Student: The target is the protein TonB, with this sequence: MSFLRSATVLAASLMIALAAHAAPKIVKKVPPDFPAEASKKGISTGVVKAKLVIEADGKVSDVEIVEAEPKRVFDRAVKAALMEWKFEPGEKTSHEVKLVFKNED

The starting minibinder is: SLERLLKIRRRFIRKFKRRMEFYGDEEEEYAKKARKILKKYYKDFNKLFEEAIKSLNDPKKYEKLYKKLKKVIEELNQVPELALNA

Predicted structure:
């Protein structure tokens, strides 16, 4: 994006954009447990993409599973863990994360 | 017994490796703190494990060390909170 020019108006817009520009910063992240049922079935890997709703105080208020491979194996473990994540306070926003599961033998 | 110690060691190593991978983002400050704490527990576990091996013929000392090994595995669950306060 080339909106950032050296004009005075562009400088003021950049300062406002910098104040509003915040990728959510993680303050605490909790790993999901590897489900015992997956281990029993010989499922050793998985990938889950989830969307988090992050409140202004940095707490996670909702978790939506966007994609999961395999489906419905790691979903509950991901939701339980992501609900314990915390971010720096800021504007209410949503954020997508990808979690990879490996159970090495 | 030795078999019991090897089993608890495998349990620890599996959990430790998974958590180290989870916090594998080299540049994230919280992840750096979490990895540092995990590495401390790795050292603590190994020290206790060596002592337990040496104590196989002393049942009272062995059982105390085995309980401590189990506790270190459980302490890995506290790493997220400990890293928050580090």
């Amino acid at each position: 994006m080339s909106f950032l020019r050296s004009a005075t108006v562009l400088a003021a817009s950049l300062m406002i954009a910098l104040a509003a520009h915040a990728a959510p910063k993680i303050v605490k992240k909790v790993p999901p447990d590897f489900p015992a049922e997956a281990s029993k079935k010989g499922i050793s890997t998985g990938v889950v993409k989830a969307k988090l709703v992050i409140e202004a105080d940095g707490k996670v208020s909702d978790v939506e599973i966007v994609e999961a491979e395999p489906k419905r194996v790691f979903d509950r473990a991901v939701k339980a863990a992501l609900m314990e994540w915390k971010f720096e306070p800021g504007e209410k926003t949503s954020h997508e994360v990808k979690l990879v599961f490996k159970n090495e033998d | 017994s030795l078999e019991r110690l090897l089993k608890i060691r495998r349990r620890f190593i599996r959990k430790f490796k998974r958590r180290m991978e989870f916090y594998g983002d080299e540049e994230e400050e919280y992840a750096k703190k979490a990895r540092k704490i995990l590495k401390k527990y790795y050292k603590d576990f190994n020290k206790l494990f060596e002592e337990a091996i040496k104590s196989l013929n002393d049942p009272k000392k062995y059982e105390k060390l085995y309980k401590k090994l189990k506790k270190v595995i459980e302490e890995l669950n506290q790493v997220p909170e400990l890293a928050l306060n580090a």

Tutor: Every structure and binding outcome here is predicted, not measured.

Student: Does R to P at position 19 of the binder favour binding or disfavour it?

Tutor: It is predicted to disfavour it. The arginine in helix 1 rests against target P31, which proline only grazes, and binder R14 loses its salt bridge to target D105. Proline lacks a backbone NH, so it probably distorts the helix too. The starting design remains the current lead.

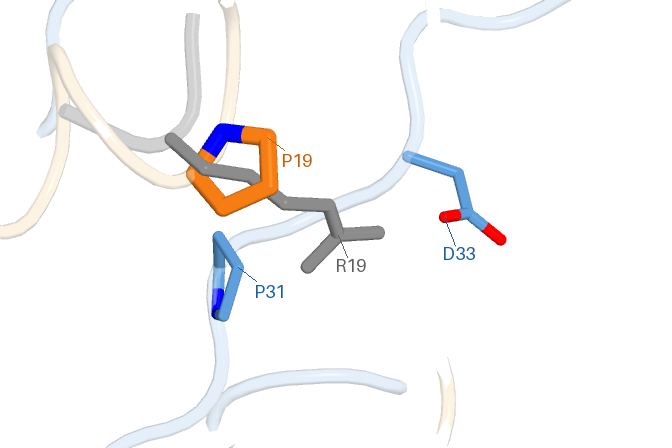
R to P at position 19, with the old side chain gray, the new one orange, and target P31 and D33 blue. These views use one predicted model apiece and draw its polar contacts as dashes; the text counts only contacts that most of the models share.

Student: Does L to F at position 38 improve binding?

Tutor: No, it makes predicted binding far worse. Neither side chain in this helix 2 position keeps a contact with TonB, so contacts don't explain the drop. The bulkier ring may upset the binder's own packing.

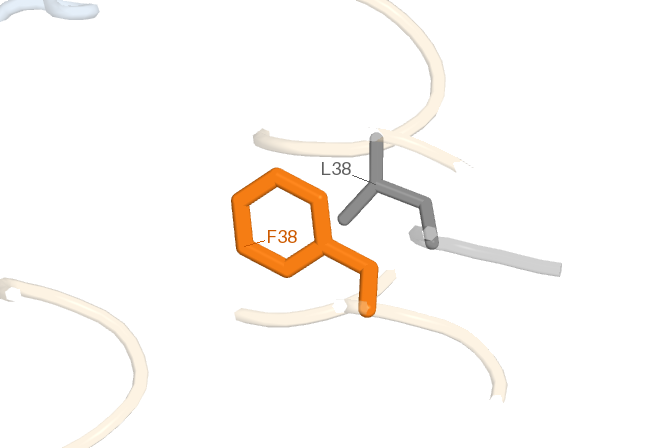
L to F at position 38, with no target residue near enough to draw.

Student: R to Y at position 19: good idea or bad idea?

Tutor: Good idea: predicted affinity rises, and this design becomes the current lead. Both residues lie against target P31, but a flat aromatic face may suit the proline ring better. The binder also shifts on TonB, and its R18 gains a hydrogen bond to target N103.

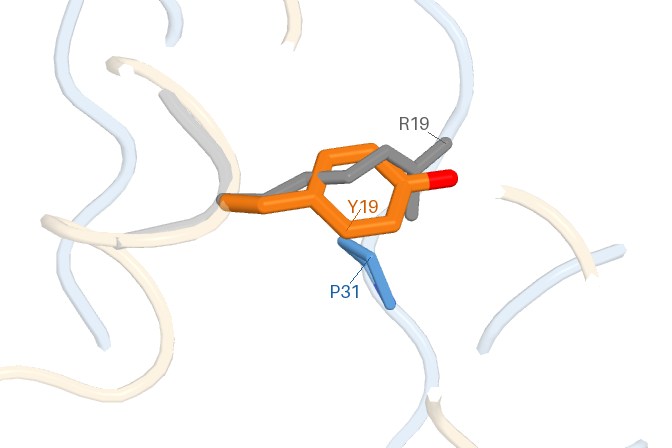
R to Y at position 19 beside target P31, with the old binder laid onto the new pose.

Student: Is A to S at position 31 a neutral mutation?

Tutor: No, it's predicted to be beneficial, and it joins the current lead. Alanine in helix 2 has no lasting target contact, while serine brushes target K29. That lysine trades a salt bridge with binder E26 for one with binder E28, which also settles against target I26, and binder K17 meets target D105. The gain may come from these rearrangements around a small polar residue.

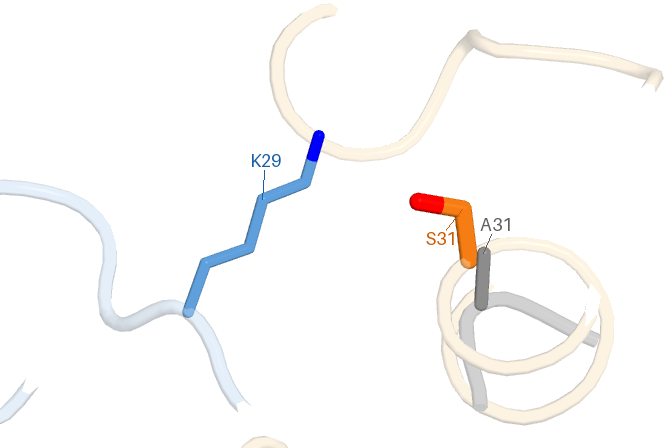
A to S at position 31, near target K29.

Student: What's the verdict on S to K at position 31?

Tutor: Unfavourable, with much weaker predicted binding, so serine stays. Its light touch on target K29 gives way to a nearby positive charge, which probably repels that lysine. Binder F22 loses its backbone hydrogen bond to K29, and binder R14 and E28 no longer rest against target D105 and I26, respectively.

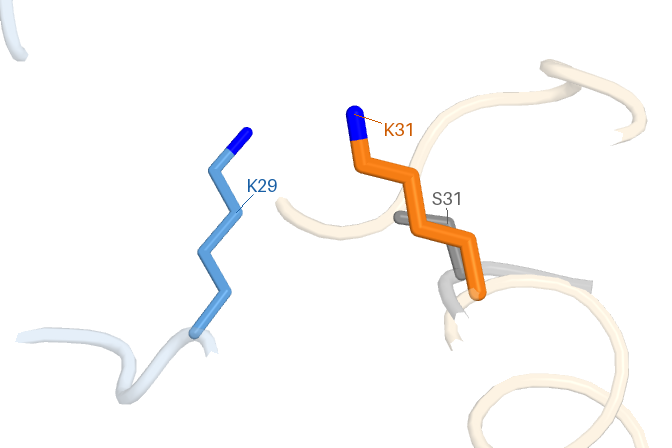
S to K at position 31, near target K29.

Student: With Y to W at position 19, would the binder hold on more firmly?

Tutor: No, less firmly, according to the prediction. Tryptophan lies against target P31 as tyrosine does, but binder R10 and R14 lose contacts with target D105, including the R14 salt bridge. Perhaps the larger ring nudges helix 1 out of place.

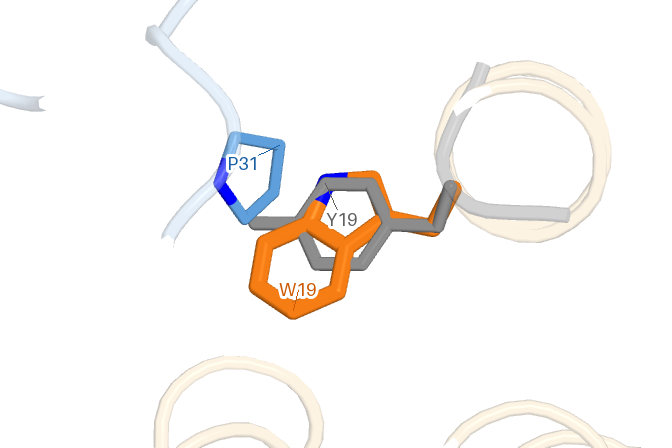
Y to W at position 19, beside target P31.

Student: Does K to H at position 17 favour binding or disfavour it?

Tutor: Neither, it seems from the prediction. The helix 1 lysine touches target D105 and hydrogen-bonds to its backbone, whereas histidine only skims target E104 and D105. That bond appears dispensable, though the current lead keeps lysine.

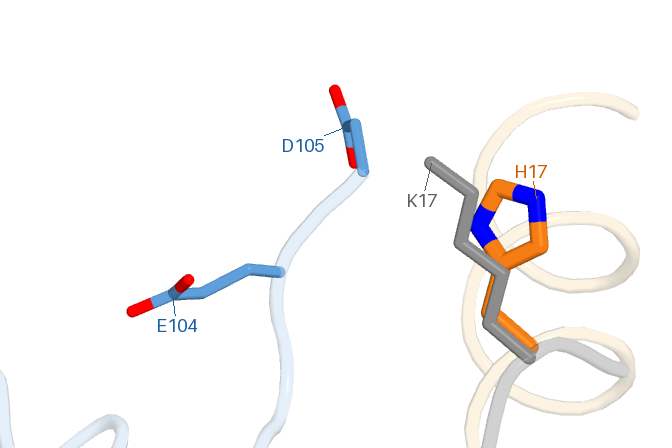
K to H at position 17, near target E104 and D105.

Student: Does R to I at position 10 improve binding?

Tutor: No, it's modelled as roughly neutral, so arginine stays. It reaches from helix 1 to target D105, which isoleucine hardly meets. That contact probably contributes little on its own.

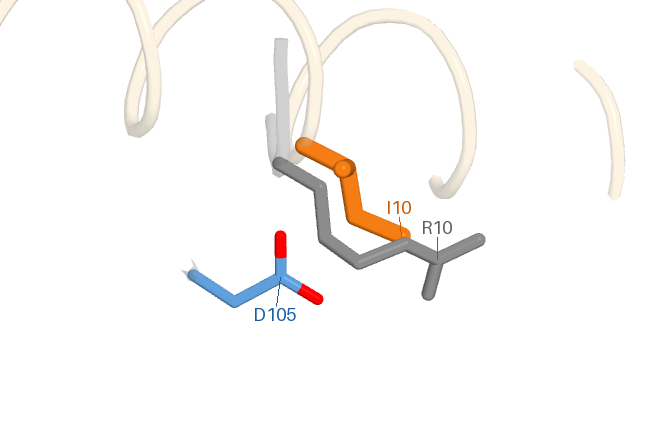
R to I at position 10, near target D105.

Student: Is P to G at position 80 a good idea or a bad one?

Tutor: A bad one; predicted binding drops. The proline in helix 3 sits against target V30, while glycine makes only glancing contact with target K28, K29 and V30. Binder F22 loses its backbone bond to K29, and binder R10 and K17 stop resting on target D105. Glycine likely removes useful nonpolar surface and loosens this segment.

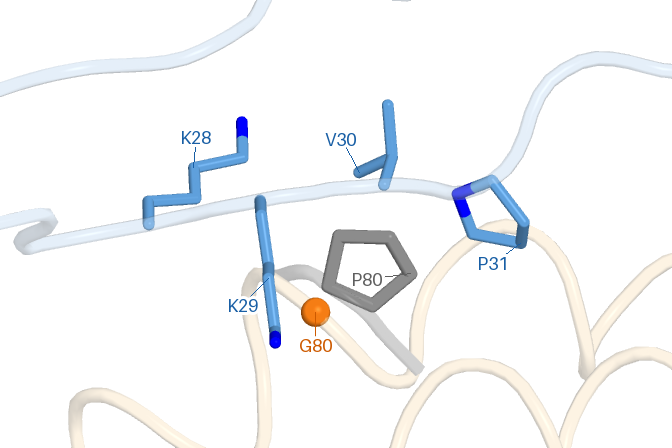
P to G at position 80, with target K28, K29, V30 and P31.

Student: Is R to V at position 18 neutral for binding?

Tutor: No, it's predicted to be detrimental. This helix 1 arginine lies along target F34 and K102 and hydrogen-bonds to target N103. Valine just grazes target E104, and binder R10 and K17 lose contacts with target D105. The site seems to need a long side chain with a polar tip.

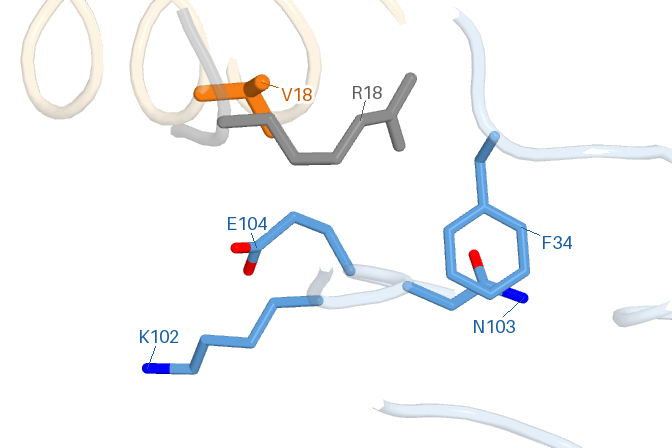
R to V at position 18, with target F34, K102, N103 and E104.

Student: What's the verdict on K to R at position 17?

Tutor: Neutral. Predicted binding is essentially unchanged, and lysine stays. Arginine preserves the hydrogen bond to the backbone of target D105 but not the close packing. Together with histidine, it suggests a tolerant position.

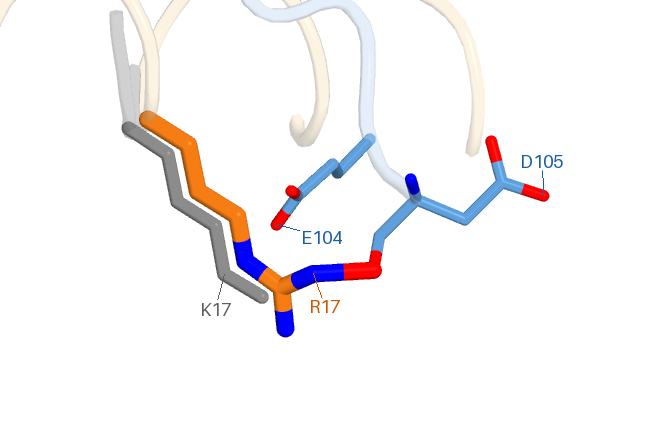
K to R at position 17, near target E104 and D105.

Student: Would Y to H at position 30 make the binder grip TonB more firmly?

Tutor: Yes, a firmer grip is predicted, and this design becomes the current lead. Like tyrosine, histidine in helix 2 lies across target V27, K28 and K29 and hydrogen-bonds to the K29 backbone. It gives up contact with target I26, while binder E28 now presses against K29. The smaller ring may let its neighbours fit better, though the contacts don't settle the reason.

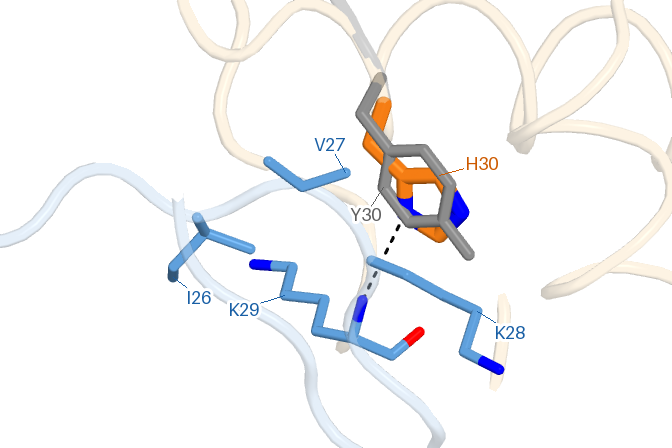
Y to H at position 30, with target I26, V27, K28 and K29.

Student: Does R to K at position 14 help binding or hinder it?

Tutor: Neither, the prediction suggests, so arginine stays. From helix 1 it touches target N103, E104 and D105, forming a salt bridge with the last. Lysine still meets E104 and D105 but lacks the bridge, and a hydrogen bond from binder S31 to target K29 also disappears. Neither interaction looks essential.

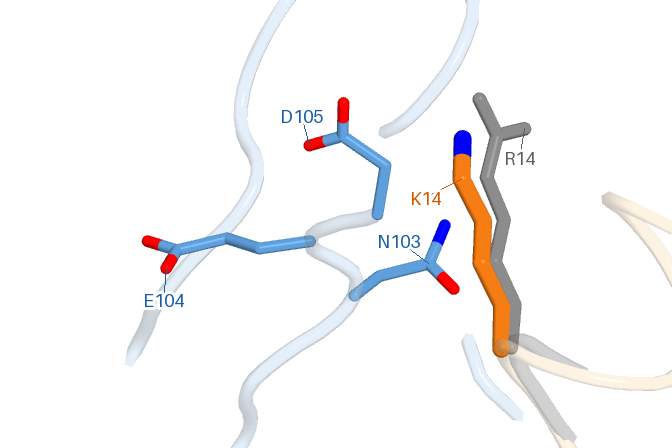
R to K at position 14, with target N103, E104 and D105.

Student: Does K to H at position 17 improve binding now that the binder carries H30?

Tutor: No, the prediction is again roughly neutral, and the mutation isn't kept. As before, lysine's packing and backbone bond at target D105 give way to faint contact with target E104 and D105, apparently at little cost.

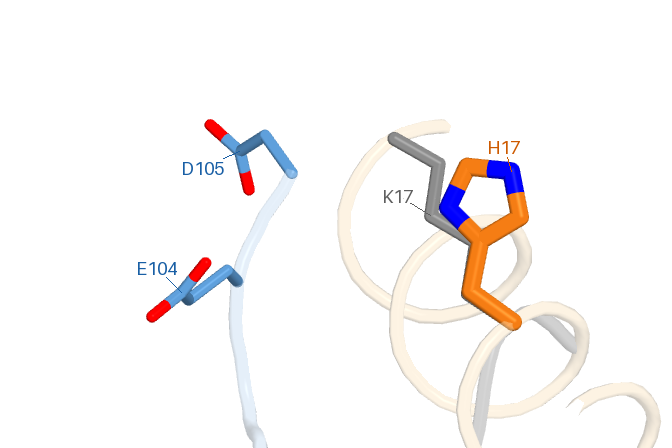
K to H at position 17, beside target E104 and D105.

Student: R to N at position 14: good idea or bad?

Tutor: Neither, really. Predicted binding holds steady, and the current lead stands. Asparagine loses the salt bridge to target D105, but still touches target N103 and bonds to the backbone of target E104. Binder K17 and S31 lose their hydrogen bonds to target D105 and K29, respectively. Position 14 evidently manages without a positive charge.

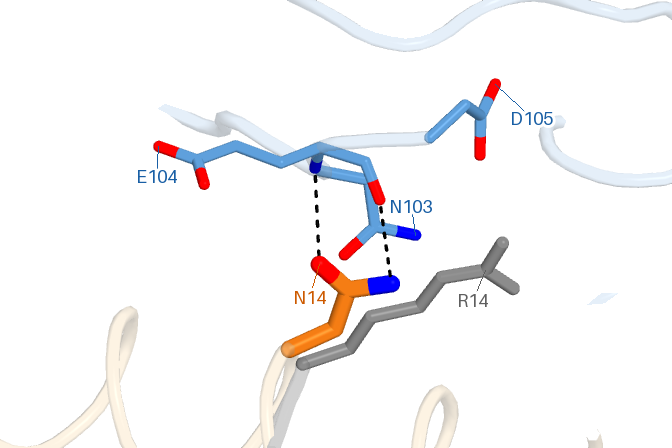
R to N at position 14, with target N103, E104 and D105.

Student: Is E to V at position 28 neutral as far as binding goes?

Tutor: Yes, it's predicted to be neutral, so glutamate stays. Valine in this loop keeps the contact with target I26 but loses the packing and salt bridge with target K29. Binder S31 also loses its bond to K29, and binder P80 its contact with target K28. However, binder D25 now pairs with K29, which may compensate.

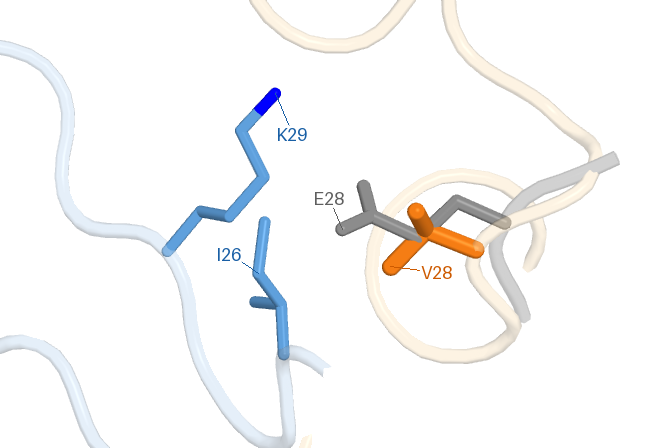
E to V at position 28, near target I26 and K29.

Student: Which design comes out best overall?

Tutor: The one combining R to Y at position 19, A to S at position 31 and Y to H at position 30. It is predicted to bind far better than the start, with a confidently modelled interface. Its sequence is: SLERLLKIRRRFIRKFKRYMEFYGDEEEEHSKKARKILKKYYKDFNKLFEEAIKSLNDPKKYEKLYKKLKKVIEELNQVPELALNA

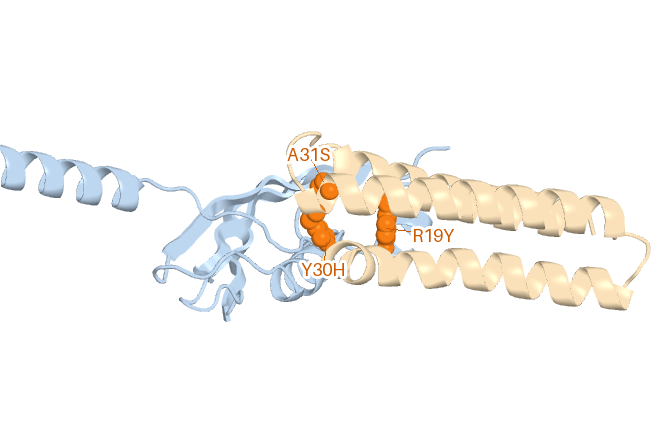
The whole final complex, with TonB pale blue, the binder pale orange, and side chains that differ from the start as orange spheres.

Student: So what does TonB want from a binder?

Tutor: The predictions favour covering the target loop from I26 to P32 with rings and nonpolar side chains. Binder Y19 meets target P31, binder F22 spans target K29 to P32 and W85, and binder H30, P80 and L84 cover target V27 to V30. Binder F22, Y23 and H30 hydrogen-bond to target K29, while binder E28 and E81 pair with target K29 and K28, respectively. Binder positions 22, 23, 81 and 84 are never varied, so their roles rest on modelled contacts alone.

Within the binder, the predictions prefer a long polar arginine at 18, tyrosine at 19, histidine at 30, a small serine at 31 and proline at 80. Positions 10, 14, 17 and 28 tolerate the substitutions tried. The things to avoid are valine at 18, proline or tryptophan at 19, glycine at 80 and, above all, phenylalanine in place of L38 or a lysine at 31 facing target K29.